# Side-chain swaps in a nanobody designed against a YchJ-like protein

The target was a YchJ-like middle NTF2-like domain-containing protein from Campylobacterota.

Target sequence: MKCYCKSGLDFSECCEPILRVQKPATTALSLMRSRYSAYCLGDVNYLQATTHDHTWSDEELKFIQDWADNSLWQHLEIIESSDDIVEFKAYYIFDHVQHLHHERSTFIKINDMYKYVDGEIYEDKVKFTNNQKCICGSGVKYKRCCLPKLKK

Starting nanobody, numbered sequentially along the chain: QVQLQESGGGLVQPGGSLRLSCAASGRSIVRYNASWFRQAPGKEREFVATARAPFISKFYADSVQGRFTVSRDNAKNTVYLQMNSLKPEDTAVYYCAISDFYDLDPDDTYWGQGTQVTVSS

Structure prediction before any mutation:
């Protein structure tokens, strides 16, 4: 199957080995992509393990788990990446509303392992309509692609 | 019902620092974005900074980028604004607000009463 992170690679050749801790993420970008895949899979333990110098409480982890599990993750677009920076746009649906998360994230490499440090969020003016082509890249309208996949 | 109480305001010289606190009660803020706004006399309220729930990610107005740091301690149900390199134009009443993480219900935005910050020589 194609990787959740929208790299175009098969999951087994992209994020899966990193998520299963068989290979380290060797770049900030590969860590970021693996964290996006973790959101798609609801793997909040991976998210905590790859966050530098921060420990979420049980209540915080439950919120992140609920967010990940109740969202339909549509698309990931990489705007810029470097040794320690990744700027990206993540598109998702929660409660039948399409959302955009636009962040410029900072990463650090410690003992040859990348970790997420923090990020700066941007607000974009984006209009979502049911008749537009779906942002997931299927080539069909949102109302005929991702909208029917939503839980009732 | 959630209630927000700001503290930490005061008079400071240009170049100085202040740390504002916003204590929330009545509801956990874990699921809410936490924001700071300010209003100078005769001006409209303007956005300062947001810490998104429960993430580390933050958003700043251009005028405070690099000088102010927003943070939150969800265990203490408290939001902070560290203000460094203060300028006279930072003089305002500073308000804490929490809002729905998804921005789905504008009636779920709660405001504090404000704390005065005055930057003057």
């Amino acid at each position: 199957m194609k990787c959740y992170c929208k790299s175009g690679l098969d999951f087994s050749e992209c994020c899966e080995p990193i998520l299963r801790v068989q290979k380290p993420a060797t770049t900030a970008l590969s860590l970021m992509r693996s964290r996006y895949s973790a959101y798609c899979l609801g793997d909040v333990n991976y998210l905590q393990a790859t966050t530098h110098d921060h420990t979420w409480s049980d209540e915080e982890l439950k919120f992140i788990q609920d967010w990940a599990d109740n969202s339909l993750w549509q698309h990931l677009e990489i705007i810029e990446s470097s040794d320690d920076i990744v700027e990206f746009k993540a598109y998702y649906i929660f409660d039948h509303v399409q959302h955009l998360h636009h962040e410029r994230s900072t990463f650090i490499k410690i003992n040859d392992m990348y970790k997420y440090v923090d990020g700066e969020i941007y607000e974009d003016k984006v209009k979502f309509t049911n008749n537009q082509k779906c942002i997931c890249g299927s080539g069909v309208k949102y109302k005929r692609c991702c909208l029917p996949k939503l839980k009732k | 019902q959630v209630q927000l109480q700001e503290s930490g305001g005061g008079l400071v010289q240009p170049g100085g620092s202040l740390r504002l606190s916003c204590a929330a009660s009545g509801r956990s803020i874990v699921r809410y974005n936490a924001s700071w706004f300010r209003q100078a006399p005769g001006k409209e309220r303007e956005f300062v900074a947001t810490a998104r729930a429960p993430f580390i990610s933050k958003f700043y107005a251009d005028s405070v980028q690099g000088r102010f740091t927003v943070s939150r301690d969800n265990a203490k149900n408290t939001v902070y604004l560290q203000m460094n390199s203060l300028k006279p134009e930072d003089t305002a009443v500073y308000y804490c607000a929490i809002s729905d993480f998804y921005d789905l219900d504008p009636d779920d935005t709660y405001w504090g009463q404000g704390t005065q910050v005055t930057v003057s020589s």

All structures and binding outcomes reported here came from computation, and none was measured experimentally.

## 1. Ser28Gly

Ser28Gly, in CDR1, left the ranking essentially unchanged. The serine had donated a hydrogen bond to Glu59 on a target helix, whereas glycine made no consistent contact. The binder's Leu104 also lost touch with target Val97. Both contacts appeared dispensable, the hydrogen bond perhaps because water can satisfy an exposed carboxylate equally well. The starting nanobody remained the parent sequence.

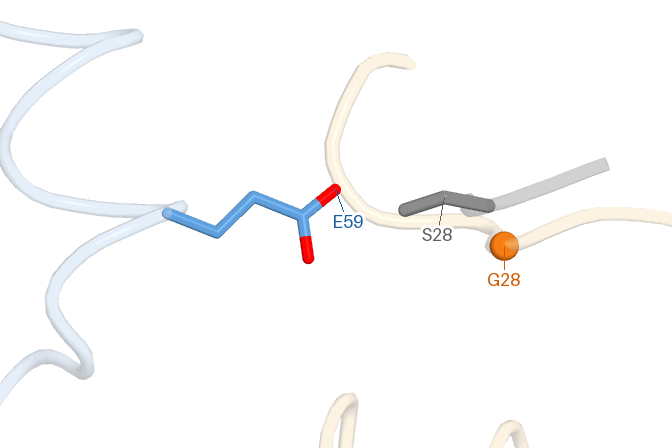
Ser28Gly is shown with target Glu59, with the old side chain in gray, the new one in orange and target residues in blue. Here and below, any dashes link polar atoms that lie close in one sampled model; the text goes by what most predictions agree on, which may be fewer bonds.

## 2. Arg31Leu

With Arg31Leu, also in CDR1, the design ranked about level with the parent sequence. Arginine had rested against target Phe63, and leucine kept that contact while reaching Glu59 and Glu60. The binder's Pro54 gained a backbone hydrogen bond to target Trp56, and its Tyr60 met target Glu120. However, binder Ser28 lost its bond to Glu59, and binder Val30 left Glu59 and Phe63. These gains and losses may have cancelled, and the swap was not kept.

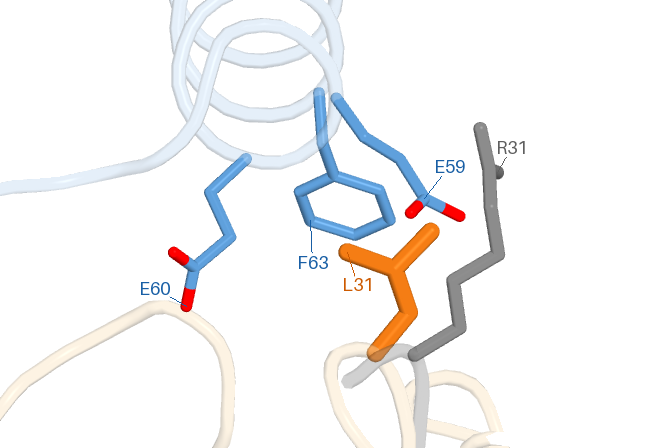
Arg31Leu is shown with target Glu59, Glu60 and Phe63, with the old binder laid onto the new pose.

## 3. Ser57Phe

The CDR2 swap Ser57Phe was predicted to bind far worse. Serine had formed a hydrogen bond with Glu103 and lain against Ile121, both on target strands. With phenylalanine, the nanobody could not be placed reliably on the target. The ring probably needed more room than this site offered, and it could not replace the hydroxyl as a partner for Glu103. The parent sequence was retained.

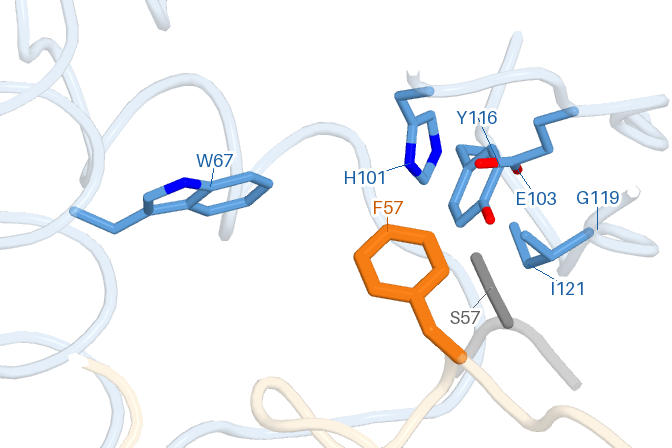
Ser57Phe is shown with target Trp67, His101, Glu103, Tyr116, Gly119 and Ile121.

## 4. Phe101Val

Phe101Val, in CDR3, greatly improved the modelled interface. Phenylalanine had touched Phe63 and Trp67 on the target helix, while valine touched only Phe63. A lost contact did not by itself explain the gain. One possibility was that the compact side chain preserved hydrophobic contact while letting the neighbouring loops settle more closely around the target's aromatic rings. This design became the parent sequence.

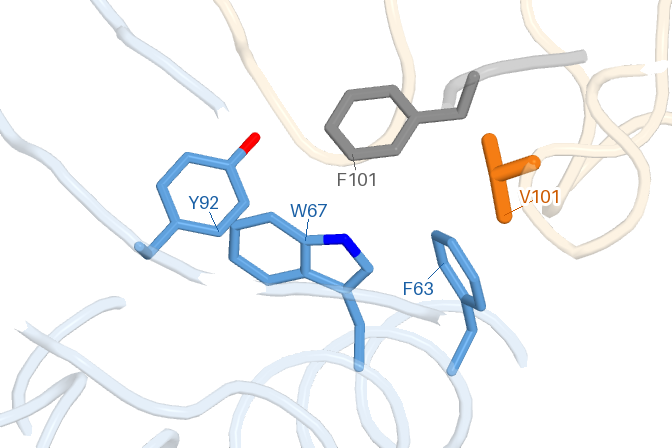
Phe101Val is shown with target Phe63, Trp67 and Tyr92.

## 5. Val101Trp

At the same CDR3 position, Val101Trp ranked worse. Tryptophan kept the contact with target Phe63 and extended to Trp67 and Phe94. As with phenylalanine, a ring that reached Trp67 fared worse than valine, suggesting that fit mattered more here than the extent of contact. Val101 stayed in the parent sequence.

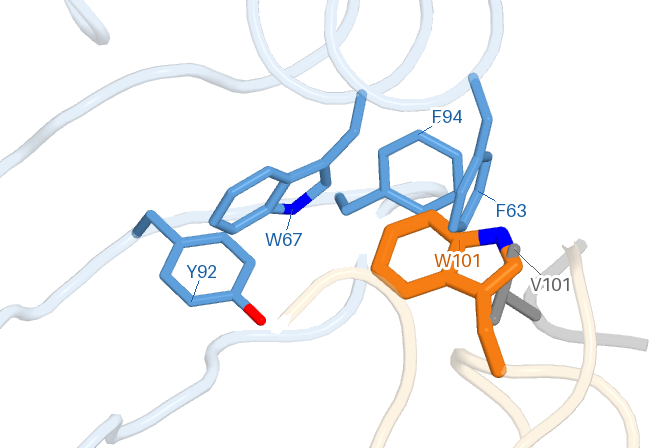
Val101Trp is shown with target Phe63, Trp67, Tyr92 and Phe94.

## 6. Ser28Lys + Ala53Ile

Ser28Lys + Ala53Ile, in CDR1 and CDR2 respectively, was expected to reduce affinity sharply. In the parent sequence, Ser28 had bonded to target Glu59 and Ala53 had sat against target Phe63. The new design gave no dependable binding geometry. Lysine could in principle have paired with the glutamate, while isoleucine may have crowded the phenylalanine, but their effects could not be separated. Neither swap was carried forward.

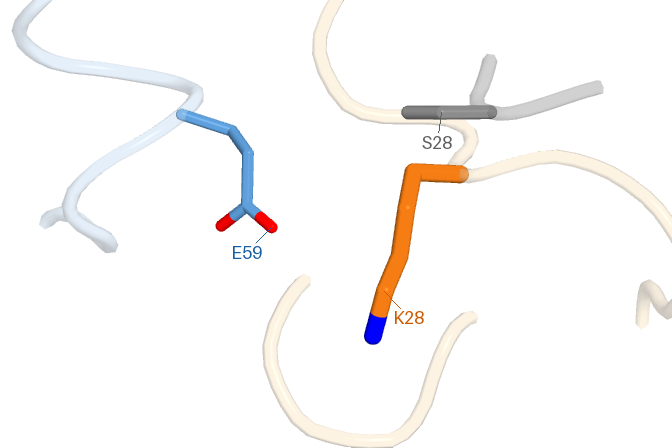
Ser28Lys is shown with target Glu59.

## 7. Ala53Leu

The modelled interface deteriorated severely with Ala53Leu alone. Replacing the CDR2 methyl group that touched target Phe63 left the position of the nanobody uncertain. Leucine is chemically suited to an aromatic surface, so its size was the likelier problem. Crowding could also account for the preceding isoleucine design, although this did not clear Lys28 of a role. Ala53 was retained.

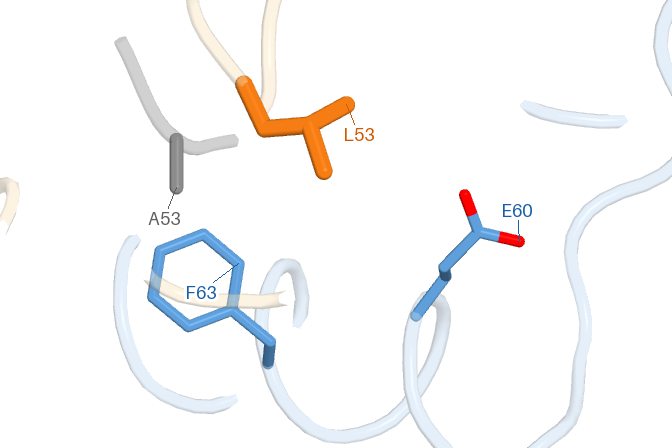
Ala53Leu is shown with target Glu60 and Phe63.

## 8. Pro54Val

Pro54Val, the next position along CDR2, was predicted to bind better. Proline had contacted target Phe63, Ile64 and Trp67, and valine kept Phe63 and Trp67. The gains lay next door, where binder Phe55 reached target Tyr39 and Trp73, and binder Ile56 reached target Thr51. Removing the proline ring may have freed the backbone to seat these neighbours better while keeping a small hydrophobic group against the helix. The swap entered the parent sequence.

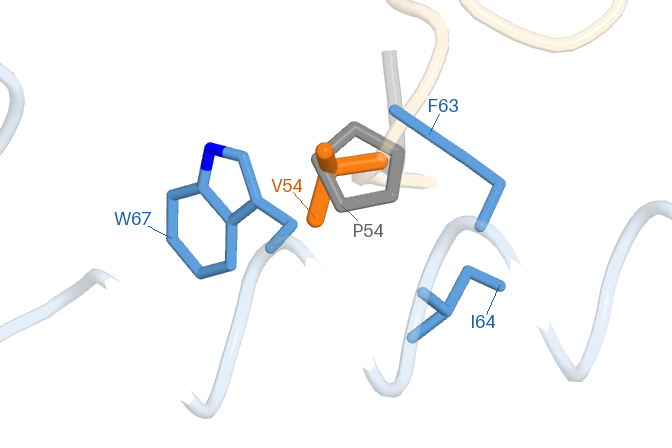
Pro54Val is shown with target Phe63, Ile64 and Trp67.

## 9. Phe59Tyr + Val101Phe

Combining Phe59Tyr in CDR2 with Val101Phe in CDR3 produced a design that ranked far worse. Tyr59 kept the contact with target Glu123 but lost Ile121. Val101 had by now been touching target Phe63 and Phe94, and phenylalanine exchanged Phe94 for Trp67. Binder Ser57 gained a hydrogen bond to target Tyr116, and binder Tyr102 met Trp67. Meanwhile, binder Phe55, Ile56 and Ser57 lost close contact with target Trp73, Thr51 and Glu103, respectively.

The earlier results at position 101 made the returning ring a plausible cause, but the tyrosine was never tested alone. Both swaps were discarded.

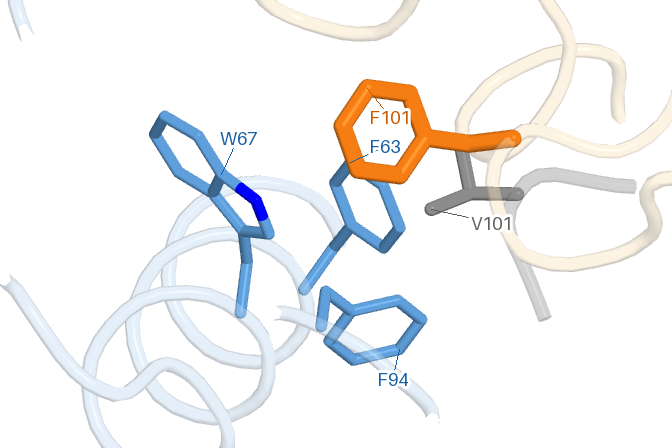
Val101Phe is shown with target Phe63, Trp67 and Phe94.

## 10. Val30Ile + Ser57Lys

Val30Ile + Ser57Lys caused a large deterioration of the modelled interface. Val30, in CDR1, had lain against target Glu59, Glu60 and Phe63. Ser57, in CDR2, had bonded to target Glu103 and fitted beside Gly119 and Ile121. No trustworthy arrangement emerged after the swaps. Although lysine complements the charge of Glu103, it may have been too large for the site, as phenylalanine seemed to be. An effect of Ile30 could not be excluded, and the parent sequence stood.

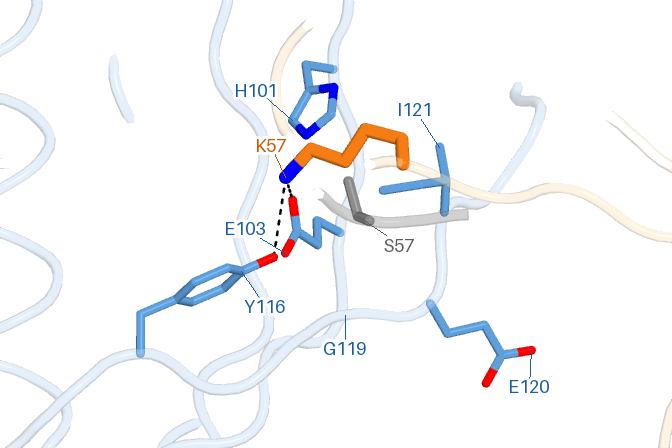
Ser57Lys is shown with target His101, Glu103, Tyr116, Gly119, Glu120 and Ile121.

## 11. Val54His

Val54His, in CDR2, was predicted to bind much worse. Valine had supplied a nonpolar surface to target Phe63 and Trp67, and with histidine the model no longer settled on a reliable complex. Imidazole can stack with aromatic rings, but here it was probably too bulky or too polar. The swap was dropped.

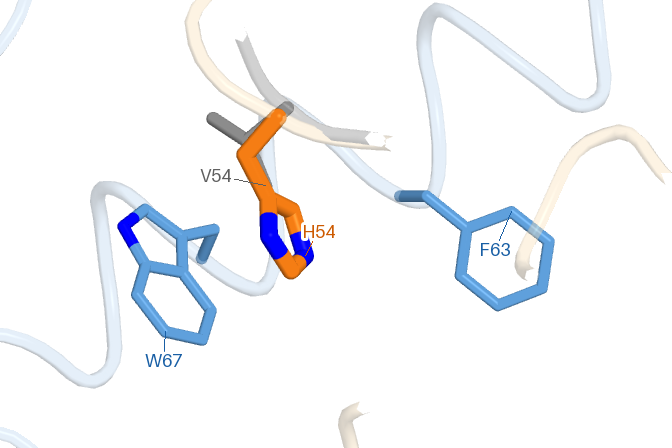
Val54His is shown with target Phe63 and Trp67.

## 12. Val54Lys

Val54Lys ranked far below the parent sequence. The valine contacts with target Phe63 and Trp67 again gave way to an uncertain placement. Lysine would have brought a long, charged chain into a hydrophobic patch, where shedding water is costly. Taken together, the proline, valine, histidine and lysine designs suggested that this CDR2 position needed a compact nonpolar residue. Val54 was kept.

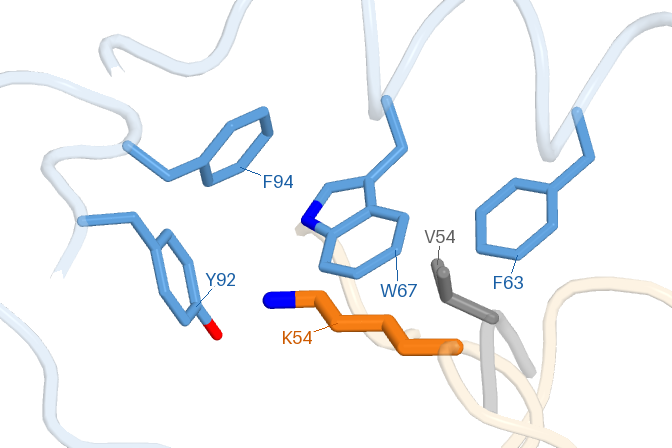
Val54Lys is shown with target Phe63, Trp67, Tyr92 and Phe94.

## 13. Ile56Arg + Leu104Ser

Ile56Arg + Leu104Ser was expected to enhance affinity. In CDR2, isoleucine had touched target Thr51, His54, Tyr116 and Asp118. Arginine kept all but His54 and added a hydrogen bond to the backbone of target Val117, with its positive charge plausibly suiting nearby Asp118. In CDR3, Leu104 had only grazed target Asp95, and serine made no lasting contact. Binder Val54 also gained target Ile64, and binder Phe55 gained target Tyr92.

The contacts pointed toward the arginine, but neither swap was isolated. Both were carried into the parent sequence.

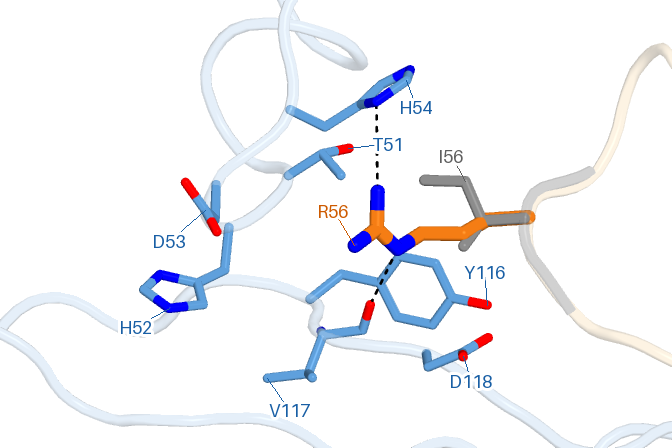
Ile56Arg is shown with target Thr51, His52, Asp53, His54, Tyr116, Val117 and Asp118.

## 14. Arg31Ser + Ser57Ala

Predicted binding was little changed by Arg31Ser + Ser57Ala. In CDR1, serine touched target Phe63 as arginine had. In CDR2, alanine gave up the hydrogen bond to target Glu103 but stayed against Glu103, Gly119 and Ile121, and added Glu120. Unless the swaps offset each other, small size mattered more at position 57 than the hydroxyl did. The parent sequence was not replaced.

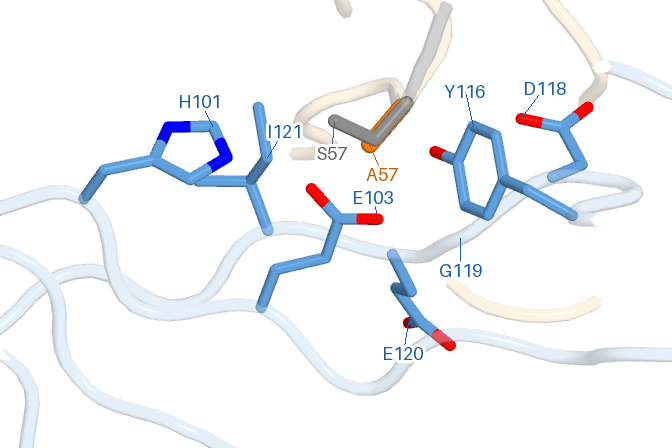
Ser57Ala is shown with target His101, Glu103, Tyr116, Asp118, Gly119, Glu120 and Ile121.

## 15. Tyr102Phe

Tyr102Phe, in CDR3, ranked about the same as the parent sequence. Tyrosine had contacted target Phe63 and Phe94 and formed hydrogen bonds with Asp66 and the backbone of Trp67. Phenylalanine lost those bonds but still touched the same residues, while binder Arg56 gained a bond to the backbone of target His52. The ring therefore seemed sufficient, although the new bond may have compensated. Tyr102 was retained.

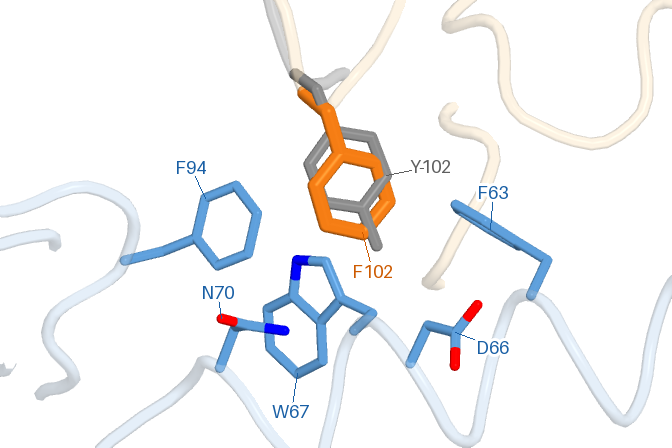
Tyr102Phe is shown with target Phe63, Asp66, Trp67, Asn70 and Phe94.

## The resulting nanobody

Design 13 was the best overall, carrying Pro54Val + Ile56Arg + Phe101Val + Leu104Ser. It ranked far better than the starting nanobody, and its interface was predicted with confidence.

Final sequence: QVQLQESGGGLVQPGGSLRLSCAASGRSIVRYNASWFRQAPGKEREFVATARAVFRSKFYADSVQGRFTVSRDNAKNTVYLQMNSLKPEDTAVYYCAISDVYDSDPDDTYWGQGTQVTVSS

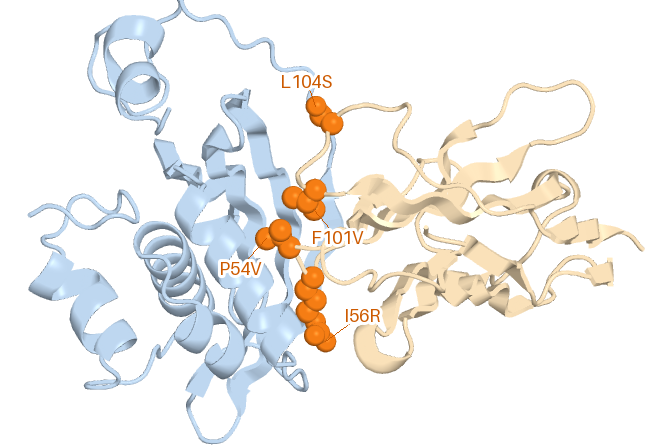
The whole final complex is shown with the target in pale blue, the binder in pale orange and the side chains that differ from the start as orange spheres.

## What the predictions favored for this target

CDR2 carried much of the modelled interface, sharing the target's Phe63 and Trp67 patch with CDR3. Around this patch, the predictions favored compact nonpolar binder residues: alanine at 53 and valine at 54 and 101. Binder Phe55, which was never varied, lay among target Tyr39, Trp67, Trp73, Tyr92 and His101. Either tyrosine or phenylalanine served at binder position 102.

Along the target's strands, the predictions favored serine or alanine at binder position 57 and, with Ser104 present, arginine at 56 near target Asp118. Binder Lys58 paired backbone to backbone with target Gly119 and Ile121, and binder Phe59 covered Ile121. Binder Arg52, Gln65 and Asn74 formed hydrogen bonds with target His101, Glu120 and Glu60, respectively, though their importance was untested. In CDR1, glycine at 28 and leucine or serine at 31 were tolerated without benefit.

The predictions argued against larger side chains at binder positions 53 and 57, bulky polar or charged ones at 54, and aromatic rings at 101. At these positions, close fit appeared to count for more than added hydrophobic surface or a nominally matching charge.